The target is a toxin-antitoxin protein from the Patescibacteria group, possibly just one domain of it. The binding site runs from a set of loops, across exposed strands, to a helix near the C-terminus. All structures and binding outcomes here are computed predictions, not laboratory measurements.

Target sequence: MKDFHDWNKKKIEIDGFIEFQHPKEGEIWWCRLGVNIGSEVYGKGKEYTRPVLIINSEGSENCICIPLSSKVKNTKYSCIIKTDDDKLHTALLFQVRSIDKRRLKEKVYDLNKGEYKKVKIVFDKLFKI

Starting binder, a 63-residue minibinder: DEEEELTAEEEKMFLKAQMEVLRELMRIARRKMKKGKDKKKLKKKLRRLQEQYNQVRYKYLNQ

Modelled complex:
């Protein structure tokens, strides 16, 4: 069962953070995605976190990220990538989003350049940039 | 294996996400222009982003 009340308390705390994280393109971070509606990707555990791939960090307060799922599934606008732990993950490009950098908890690692390139090619086609 | 199609709910969610991302990209480009960077290139990029945003918005409103 989703605990929207507890997540709301966490959101209030995050909104109060003074310092922003400084992610860079291609980094994977633990991100406080929270609990969300329906099939929207959500964060797990006590801090409602999920790994995300940073695809653009040029914004002062926001970055564009792609959530990762440990469920390997081939869906439209998704990429299966291999992470540093040699496990497969799905980059959910169809759930790409802009988030406040204060949602970012901790850097996990830099995605392998070849794997990142696969995701970036799909992202660039999607947004014609 | 075959690529799995998005559900109707996922398609709506995707269109909203695209509009959000496009707005952020346009915001970034406008800030760079105010700082005097590559104005000609950035104006062209803004036009493309705006066109893409309009297309996505049309699809979203006609779901």
């Amino acid at each position: 069962m989703k605990d929207f009340h507890d997540w709301n308390k966490k959101k209030i705390e995050i909104d109060g953070f003074i310092e922003f994280q400084h992610p860079k393109e291609g980094e994977i971070w633990w991100c406080r995605l929270g609990v969300n509606i329906g099939s929207e990707v959500y964060g797990k555990g006590k801090e409602y976190t999920r790994p995300v791939l940073i695809i653009n960090s040029e914004g002062s307060e926001n970055c564009i990220c792609i959530p990762l799922s440990s469920k390997v599934k081939n869906t439209k606008y998704s990429c299966i990538i291999k992470t540093d732990d040699d496990k497969l993950h799905t980059a959910l490009l169809f759930q790409v989003r802009s988030i406040d950098k204060r949602r970012l908890k901790e850097k996990v690692y830099d995605l392998n350049k070849g794997e990142y390139k696969k995701v970036k090619i799909v992202f660039d086609k999607l947004f014609k940039i | 294996d075959e690529e799995e199609e998005l559900t109707a709910e996922e398609e709506k969610m995707f269109l909203k996400a695209q509009m959000e991302v496009l707005r952020e990209l346009m915001r970034i480009a406008r800030r760079k222009m105010k700082k005097g960077k590559d104005k000609k290139k950035l104006k062209k990029k803004l036009r493309r982003l705006q066109e893409q945003y309009n297309q996505v918005r049309y699809k979203y409103l006609n779901q």

The binder's N-terminal loop lies along target residues K73 to K76. Its first helix crosses a largely hydrophobic surface made of the target's Y77, F94, V96, I64, L126 and F127, then reaches the target's E58. Its second helix makes a smaller contact near F127. Mutations are always in the binder, and each candidate is compared with the working design, the best one up to that point.

## Candidate 1: E10I+Q18G

Both positions are in the first helix, where E10 rests against the target's F94 and Q18 against its F127. Predicted binding is weaker, so the starting binder remains the working design.

I10 reaches the target's Y77 as well as F94, but G18 hardly meets F127, and the salt bridge from binder E4 to target K73 disappears. Glycine removes a packing side chain and tends to destabilize helices, which may outweigh anything isoleucine adds.

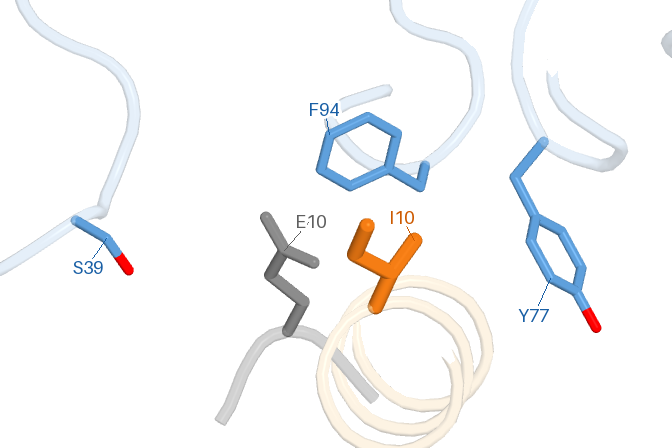
E10I beside target S39, Y77 and F94, with the old side chain in gray, the new one in orange and target residues in blue. Dashes in these pictures mark polar contacts in a single prediction; some don't hold up in repeat predictions, and the text doesn't count them.

## Candidate 2: E20Y+V21F

In the middle of the first helix, E20 touches the target's S98, while V21 nestles among its I64, V96, R97 and F127. The result is a large predicted loss, and the pair is dropped.

The binder has no reliable placement, so there are no new contacts to read. A phenyl ring may be too big for the space valine fills, though the tyrosine could also be responsible.

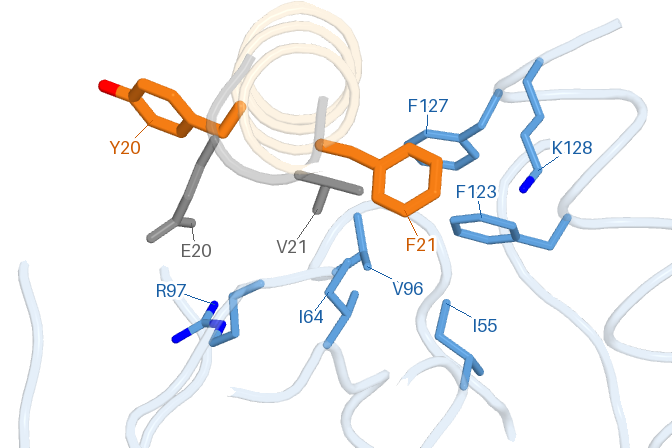
V21F and E20Y with target residues including I64, V96, R97 and F127.

## Candidate 3: E10I+Q52N

E10 contacts the target's F94. Q52, in the second helix, hydrogen bonds to the backbone of target L126 and leans on F127. Predicted affinity is essentially unchanged, and neither mutation is kept.

I10 again adds the target's Y77, while the shorter N52 gives up glutamine's contacts and only grazes target K128. A gain and a loss may be cancelling. Since E10I is tolerated here, Q18G becomes the likelier cause of the first candidate's loss.

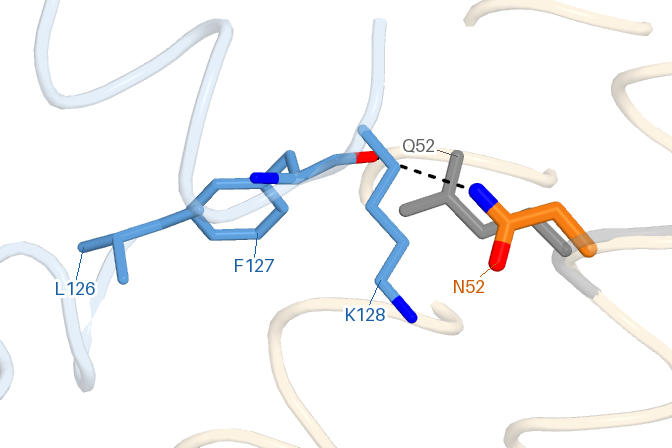
Q52N near target L126, F127 and K128.

## Candidate 4: L6Y+I28H

L6, in the N-terminal loop, sits against the target's K76 and F94. I28, late in the first helix, covers target E58 and G59. This candidate is predicted to bind worse and is set aside.

Y6 trades F94 for Y77, and H28 retains only E58. Binder E4 also loses its salt bridge to target K73 and its backbone hydrogen bond with N74. The rings may fit these spots less well than the branched aliphatic side chains do.

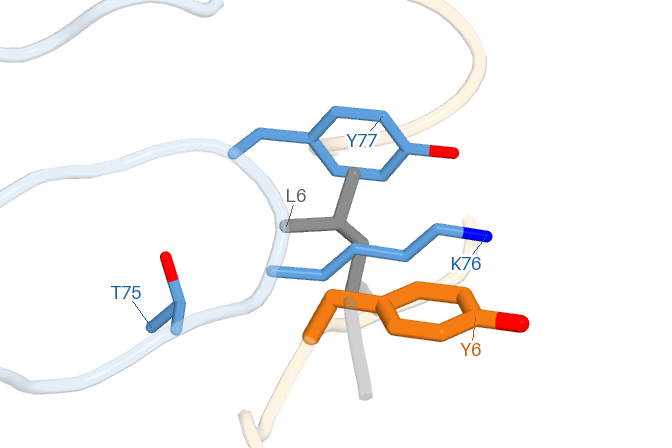
L6Y beside target T75, K76 and Y77, with the old binder laid onto the new pose.

## Candidate 5: E20D+E24K

These glutamates lie a helical turn apart. Both touch the target's S98, and E24 also meets I64. The predicted effect is negative, so both stay as they were.

D20 makes no lasting contact, and K24 keeps S98 but loses I64. Aspartate is probably too short to reach across, and lysine brings positive charge toward the region of target R97. Either could matter.

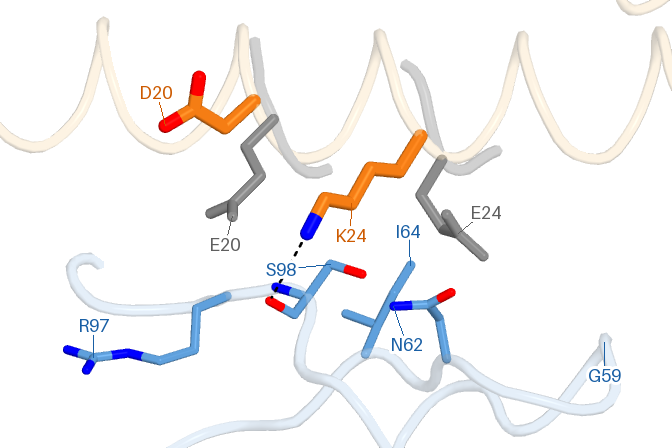
E24K and E20D with target residues including I64, R97 and S98.

## Candidate 6: E3D+L25F

E3 lies along the target's T75 and K76, hydrogen bonding to the K76 backbone. L25, in the first helix, contacts target I64. Predicted binding stays about level, and the working design stands.

D3 hydrogen bonds to target N74 instead, and F25 spreads across N56, I64 and I129. There seems to be room for a ring at position 25, but contacts lost by binder E4 and L6 may offset its extra packing.

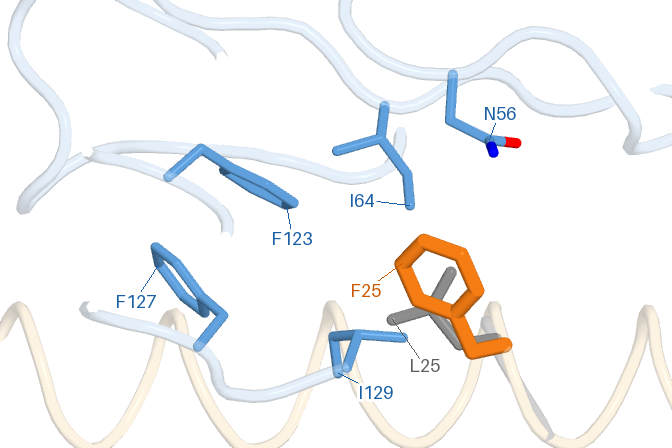
L25F among target residues including N56, I64 and I129.

## Candidate 7: L22F

L22, in the first helix, rests on the target's F127. Predicted affinity rises, and L22F enters the working design.

F22 itself only brushes the target's F127 and I129, so its own contacts hardly explain the gain. Elsewhere, binder F14 now reaches F127 and Q52 hydrogen bonds to the backbone of target K128, while the N-terminal loop loses some contacts. The ring may help indirectly by changing how the helices sit.

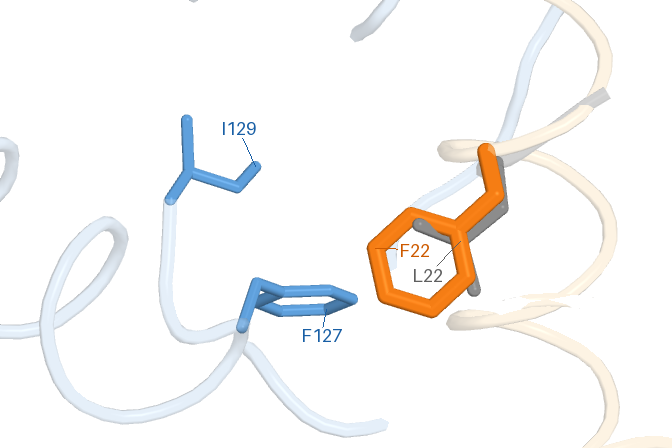
L22F next to target F127 and I129.

## Candidate 8: M13K+Q18F

M13, early in the first helix, touches the target's S39, E40, F94 and Q95, and Q18 touches F127. Predicted binding is far weaker, and both mutations are discarded.

No dependable bound arrangement emerges. Lysine might look like a natural partner for target E40, but nothing here shows such a pairing. F18 might also crowd F127, and the two effects cannot be separated.

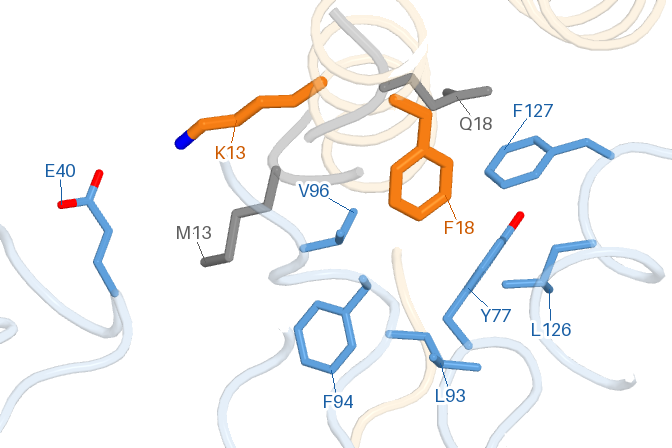
Q18F and M13K with target residues including E40, F94, L126 and F127.

## Candidate 9: Q18M

This time the glutamine beside target F127 changes alone, to a nonpolar residue of similar length. The outcome is a predicted loss, so Q18 stays.

M18 still contacts F127, and binder F22 now settles against it too. These contacts do not explain the result, but they show that more hydrophobic packing need not improve a prediction.

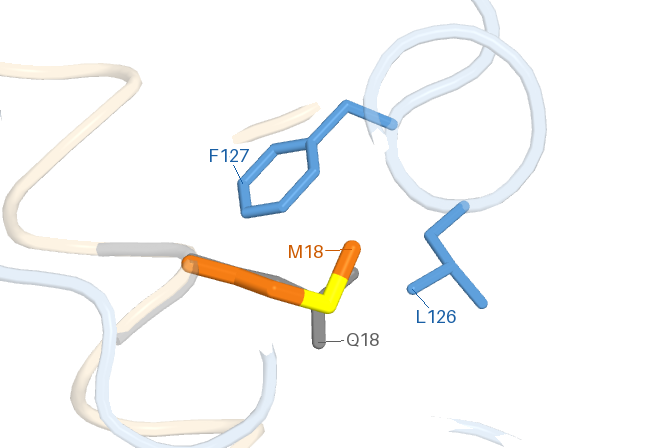
Q18M beside target L126 and F127.

## Candidate 10: V21L+F22L

V21 is now surrounded by the target's I64, V96, F123 and F127, while F22 lightly touches F127 and I129. Predicted affinity falls sharply, and the working design keeps V21 and F22.

L21 loses target V96, and L22 only skims I129. Along the helix, binder M13, A17 and I28 lose Q95, V96 and G59 respectively. Undoing L22F probably costs something, and the larger leucine at 21 may also lift the helix, consistent with the candidate carrying V21F.

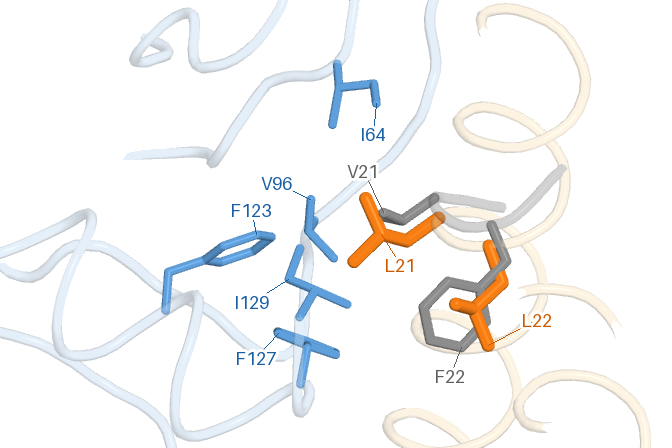
V21L and F22L with target I64, V96, F123, F127 and I129.

## Candidate 11: R31S

R31, toward the end of the first helix, makes only glancing contact with the target's E58, G59 and S60. The predicted effect is neutral, and R31 is retained.

S31 has no persistent target contact. The arginine apparently contributes little here, despite the nearby acid.

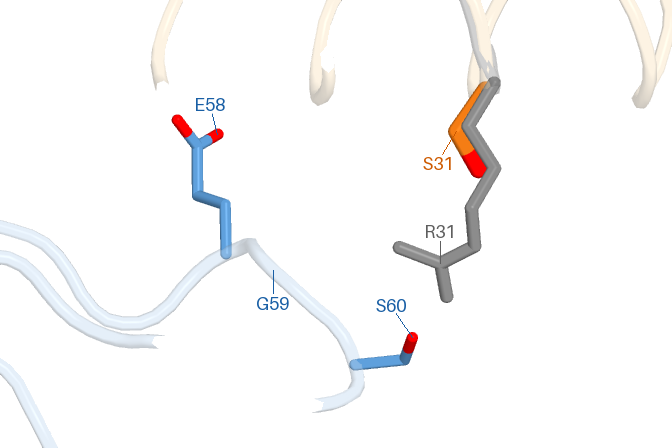
R31S near target E58, G59 and S60.

## Candidate 12: E10Q+M13E

E10 lies against the target's F94, and M13 against its S39, E40, F94 and Q95. The candidate is predicted to bind better and becomes the working design.

Q10 scarcely touches F94, and E13 sits close to the like-charged target E40, so the local contacts offer little explanation. The benefit may come from the N-terminal loop, where binder E3 and E4 regain contact with target K76 and E5 forms a salt bridge to it. Neither mutation can be credited alone.

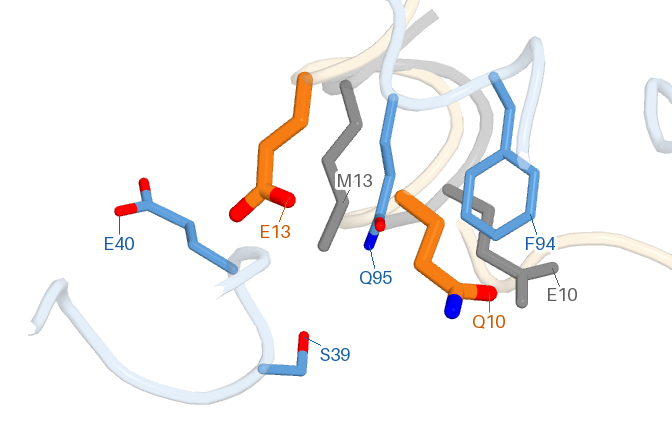
M13E and E10Q with target S39, E40, F94 and Q95.

## Candidate 13: E20T

In the working design, E20 hydrogen bonds to the backbone of target S98. The predicted effect is strongly negative, so glutamate stays.

T20 touches S98 without that hydrogen bond, and several N-terminal contacts go too, including the salt bridge from binder E5 to target K76. Glutamate's reach and carboxylate probably suit this strand, and threonine is also a poorer helix former. That reading fits the earlier candidates carrying E20D and E20Y.

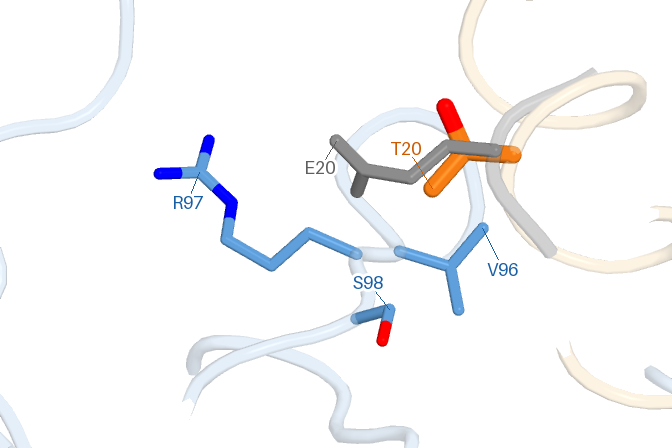
E20T beside target V96, R97 and S98.

## Candidate 14: Q18M

Q18 still contacts the target's F127, but the binder now carries Q10 and E13. Predicted binding is much the same, and the mutation is not adopted.

M18 keeps the F127 contact. Binder V21 picks up target R97, while E20 loses its hydrogen bond to S98. Methionine's earlier penalty may depend on the surrounding sequence, but it offers no predicted advantage in either setting.

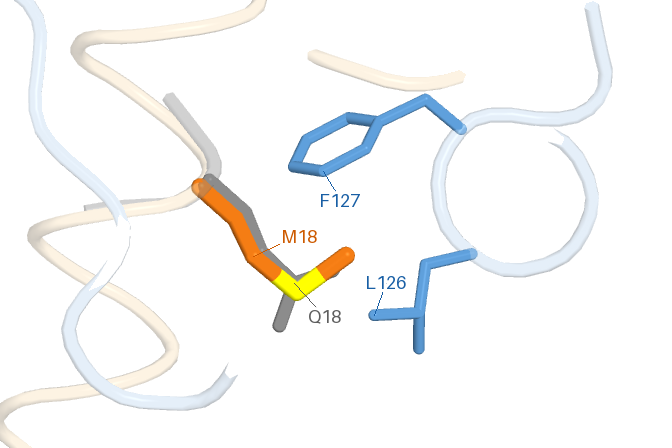
Q18M with target L126 and F127.

## Candidate 15: E5D+A17G

E5, in the N-terminal loop, forms a salt bridge with the target's K76. A17, in the first helix, faces target V96. There is a predicted gain, and both mutations join the working design.

D5 and G17 each keep only faint contact with those partners. However, binder E13 now hydrogen bonds to target Q95 and the V41 backbone, and no longer sits so near the charge of E40. Removing alanine's methyl group may let the helix settle closer, though the two mutations are not tested separately.

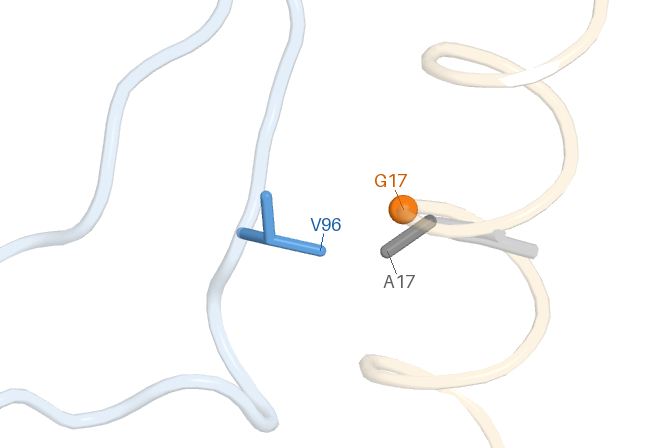
A17G opposite target V96.

## Candidate 16: R27L

R27, in the first helix, just brushes the target's N62. Predicted affinity holds roughly steady, and the working design is unchanged.

L27 makes no stable contact with the target. This position probably lies too far toward the edge for a hydrophobic side chain to find a partner.

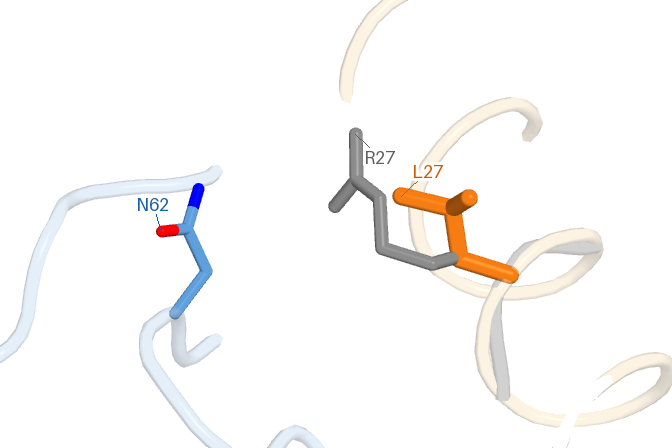
R27L near target N62.

## Candidate 17: D1Y+E9L

D1, at the N-terminus, grazes the target's N74. E9, early in the first helix, hydrogen bonds to both the side chain and backbone of target S39. This pair is predicted to bind much worse and is dropped.

Neither new residue holds a target contact, and binder E4 loses its links to target K73 and N74. Leucine's side chain cannot replace the hydrogen bonds to S39, which is a plausible cause, although Y1 may also disturb the loop.

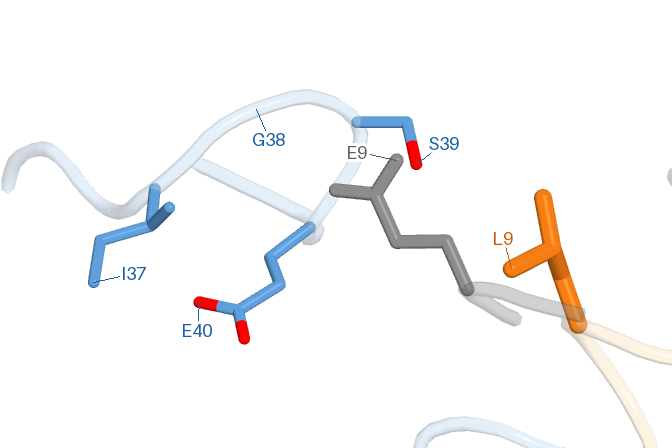
E9L beside target I37, G38, S39 and E40.

## Candidate 18: F14H+I28T

F14, in the first helix, sits among the target's Y77, F94 and L126, while I28 covers E58 and G59. The predicted loss is large, and neither mutation is carried forward.

H14 keeps the same neighbors and adds a hydrogen bond to the F94 backbone. T28 loses G59, as H28 did, and binder R48 loses a hydrogen bond to the backbone of target K128. Both mutations add polarity, and the cost of burying it may exceed the value of the new bond.

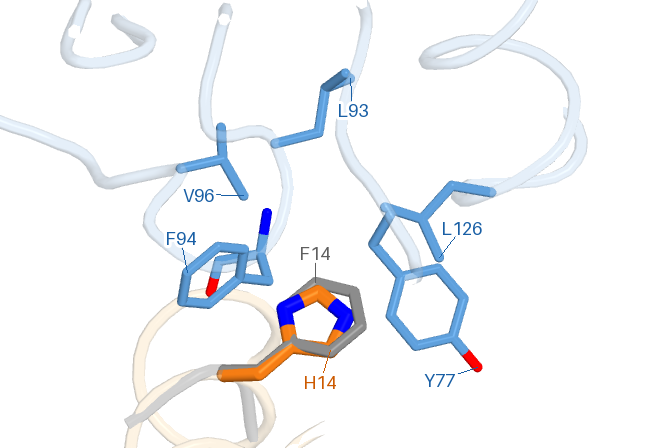
F14H among target Y77, L93, F94, V96 and L126.

## The resulting design

The best design overall is candidate 15, which carries E5D+E10Q+M13E+A17G+L22F. It is predicted to bind far better than the starting binder, with a confidently modelled interface.

Final sequence: DEEEDLTAEQEKEFLKGQMEVFRELMRIARRKMKKGKDKKKLKKKLRRLQEQYNQVRYKYLNQ

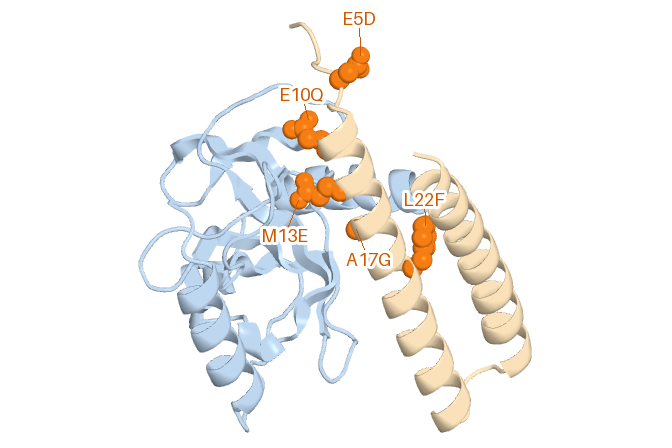
The final complex, with the target in pale blue, the binder in pale orange and side chains that differ from the start as orange spheres.

## What this target wants

The predictions favor a helix with a closely fitted hydrophobic face. Binder F14 sits among the target's Y77, F94 and L126, and the compact V21 among I64, V96 and F127. L25 meets target I64, and I28 covers E58 and G59. Phenylalanine is preferred to leucine at binder position 22, and glycine at 17 is favored in combination with D5.

Around that face, the predictions favor polar side chains with enough reach: binder E9 to target S39, E13 to Q95 and the V41 backbone, and E20 to the S98 backbone. Q18 lies against target F127, and no replacement tried improves on it. At the ends, binder E4 pairs with target K73 and K32 with E58, while R48 and Q52 hydrogen bond to the target's C-terminal backbone. Binder positions 27 and 31 appear tolerant.

The clearest change to avoid is threonine at 20, which brings a large predicted loss by itself. Larger residues at 21, polar residues at 14 or 28, leucine at 9 and lysine at 13 are also disfavored, though that evidence comes from paired mutations.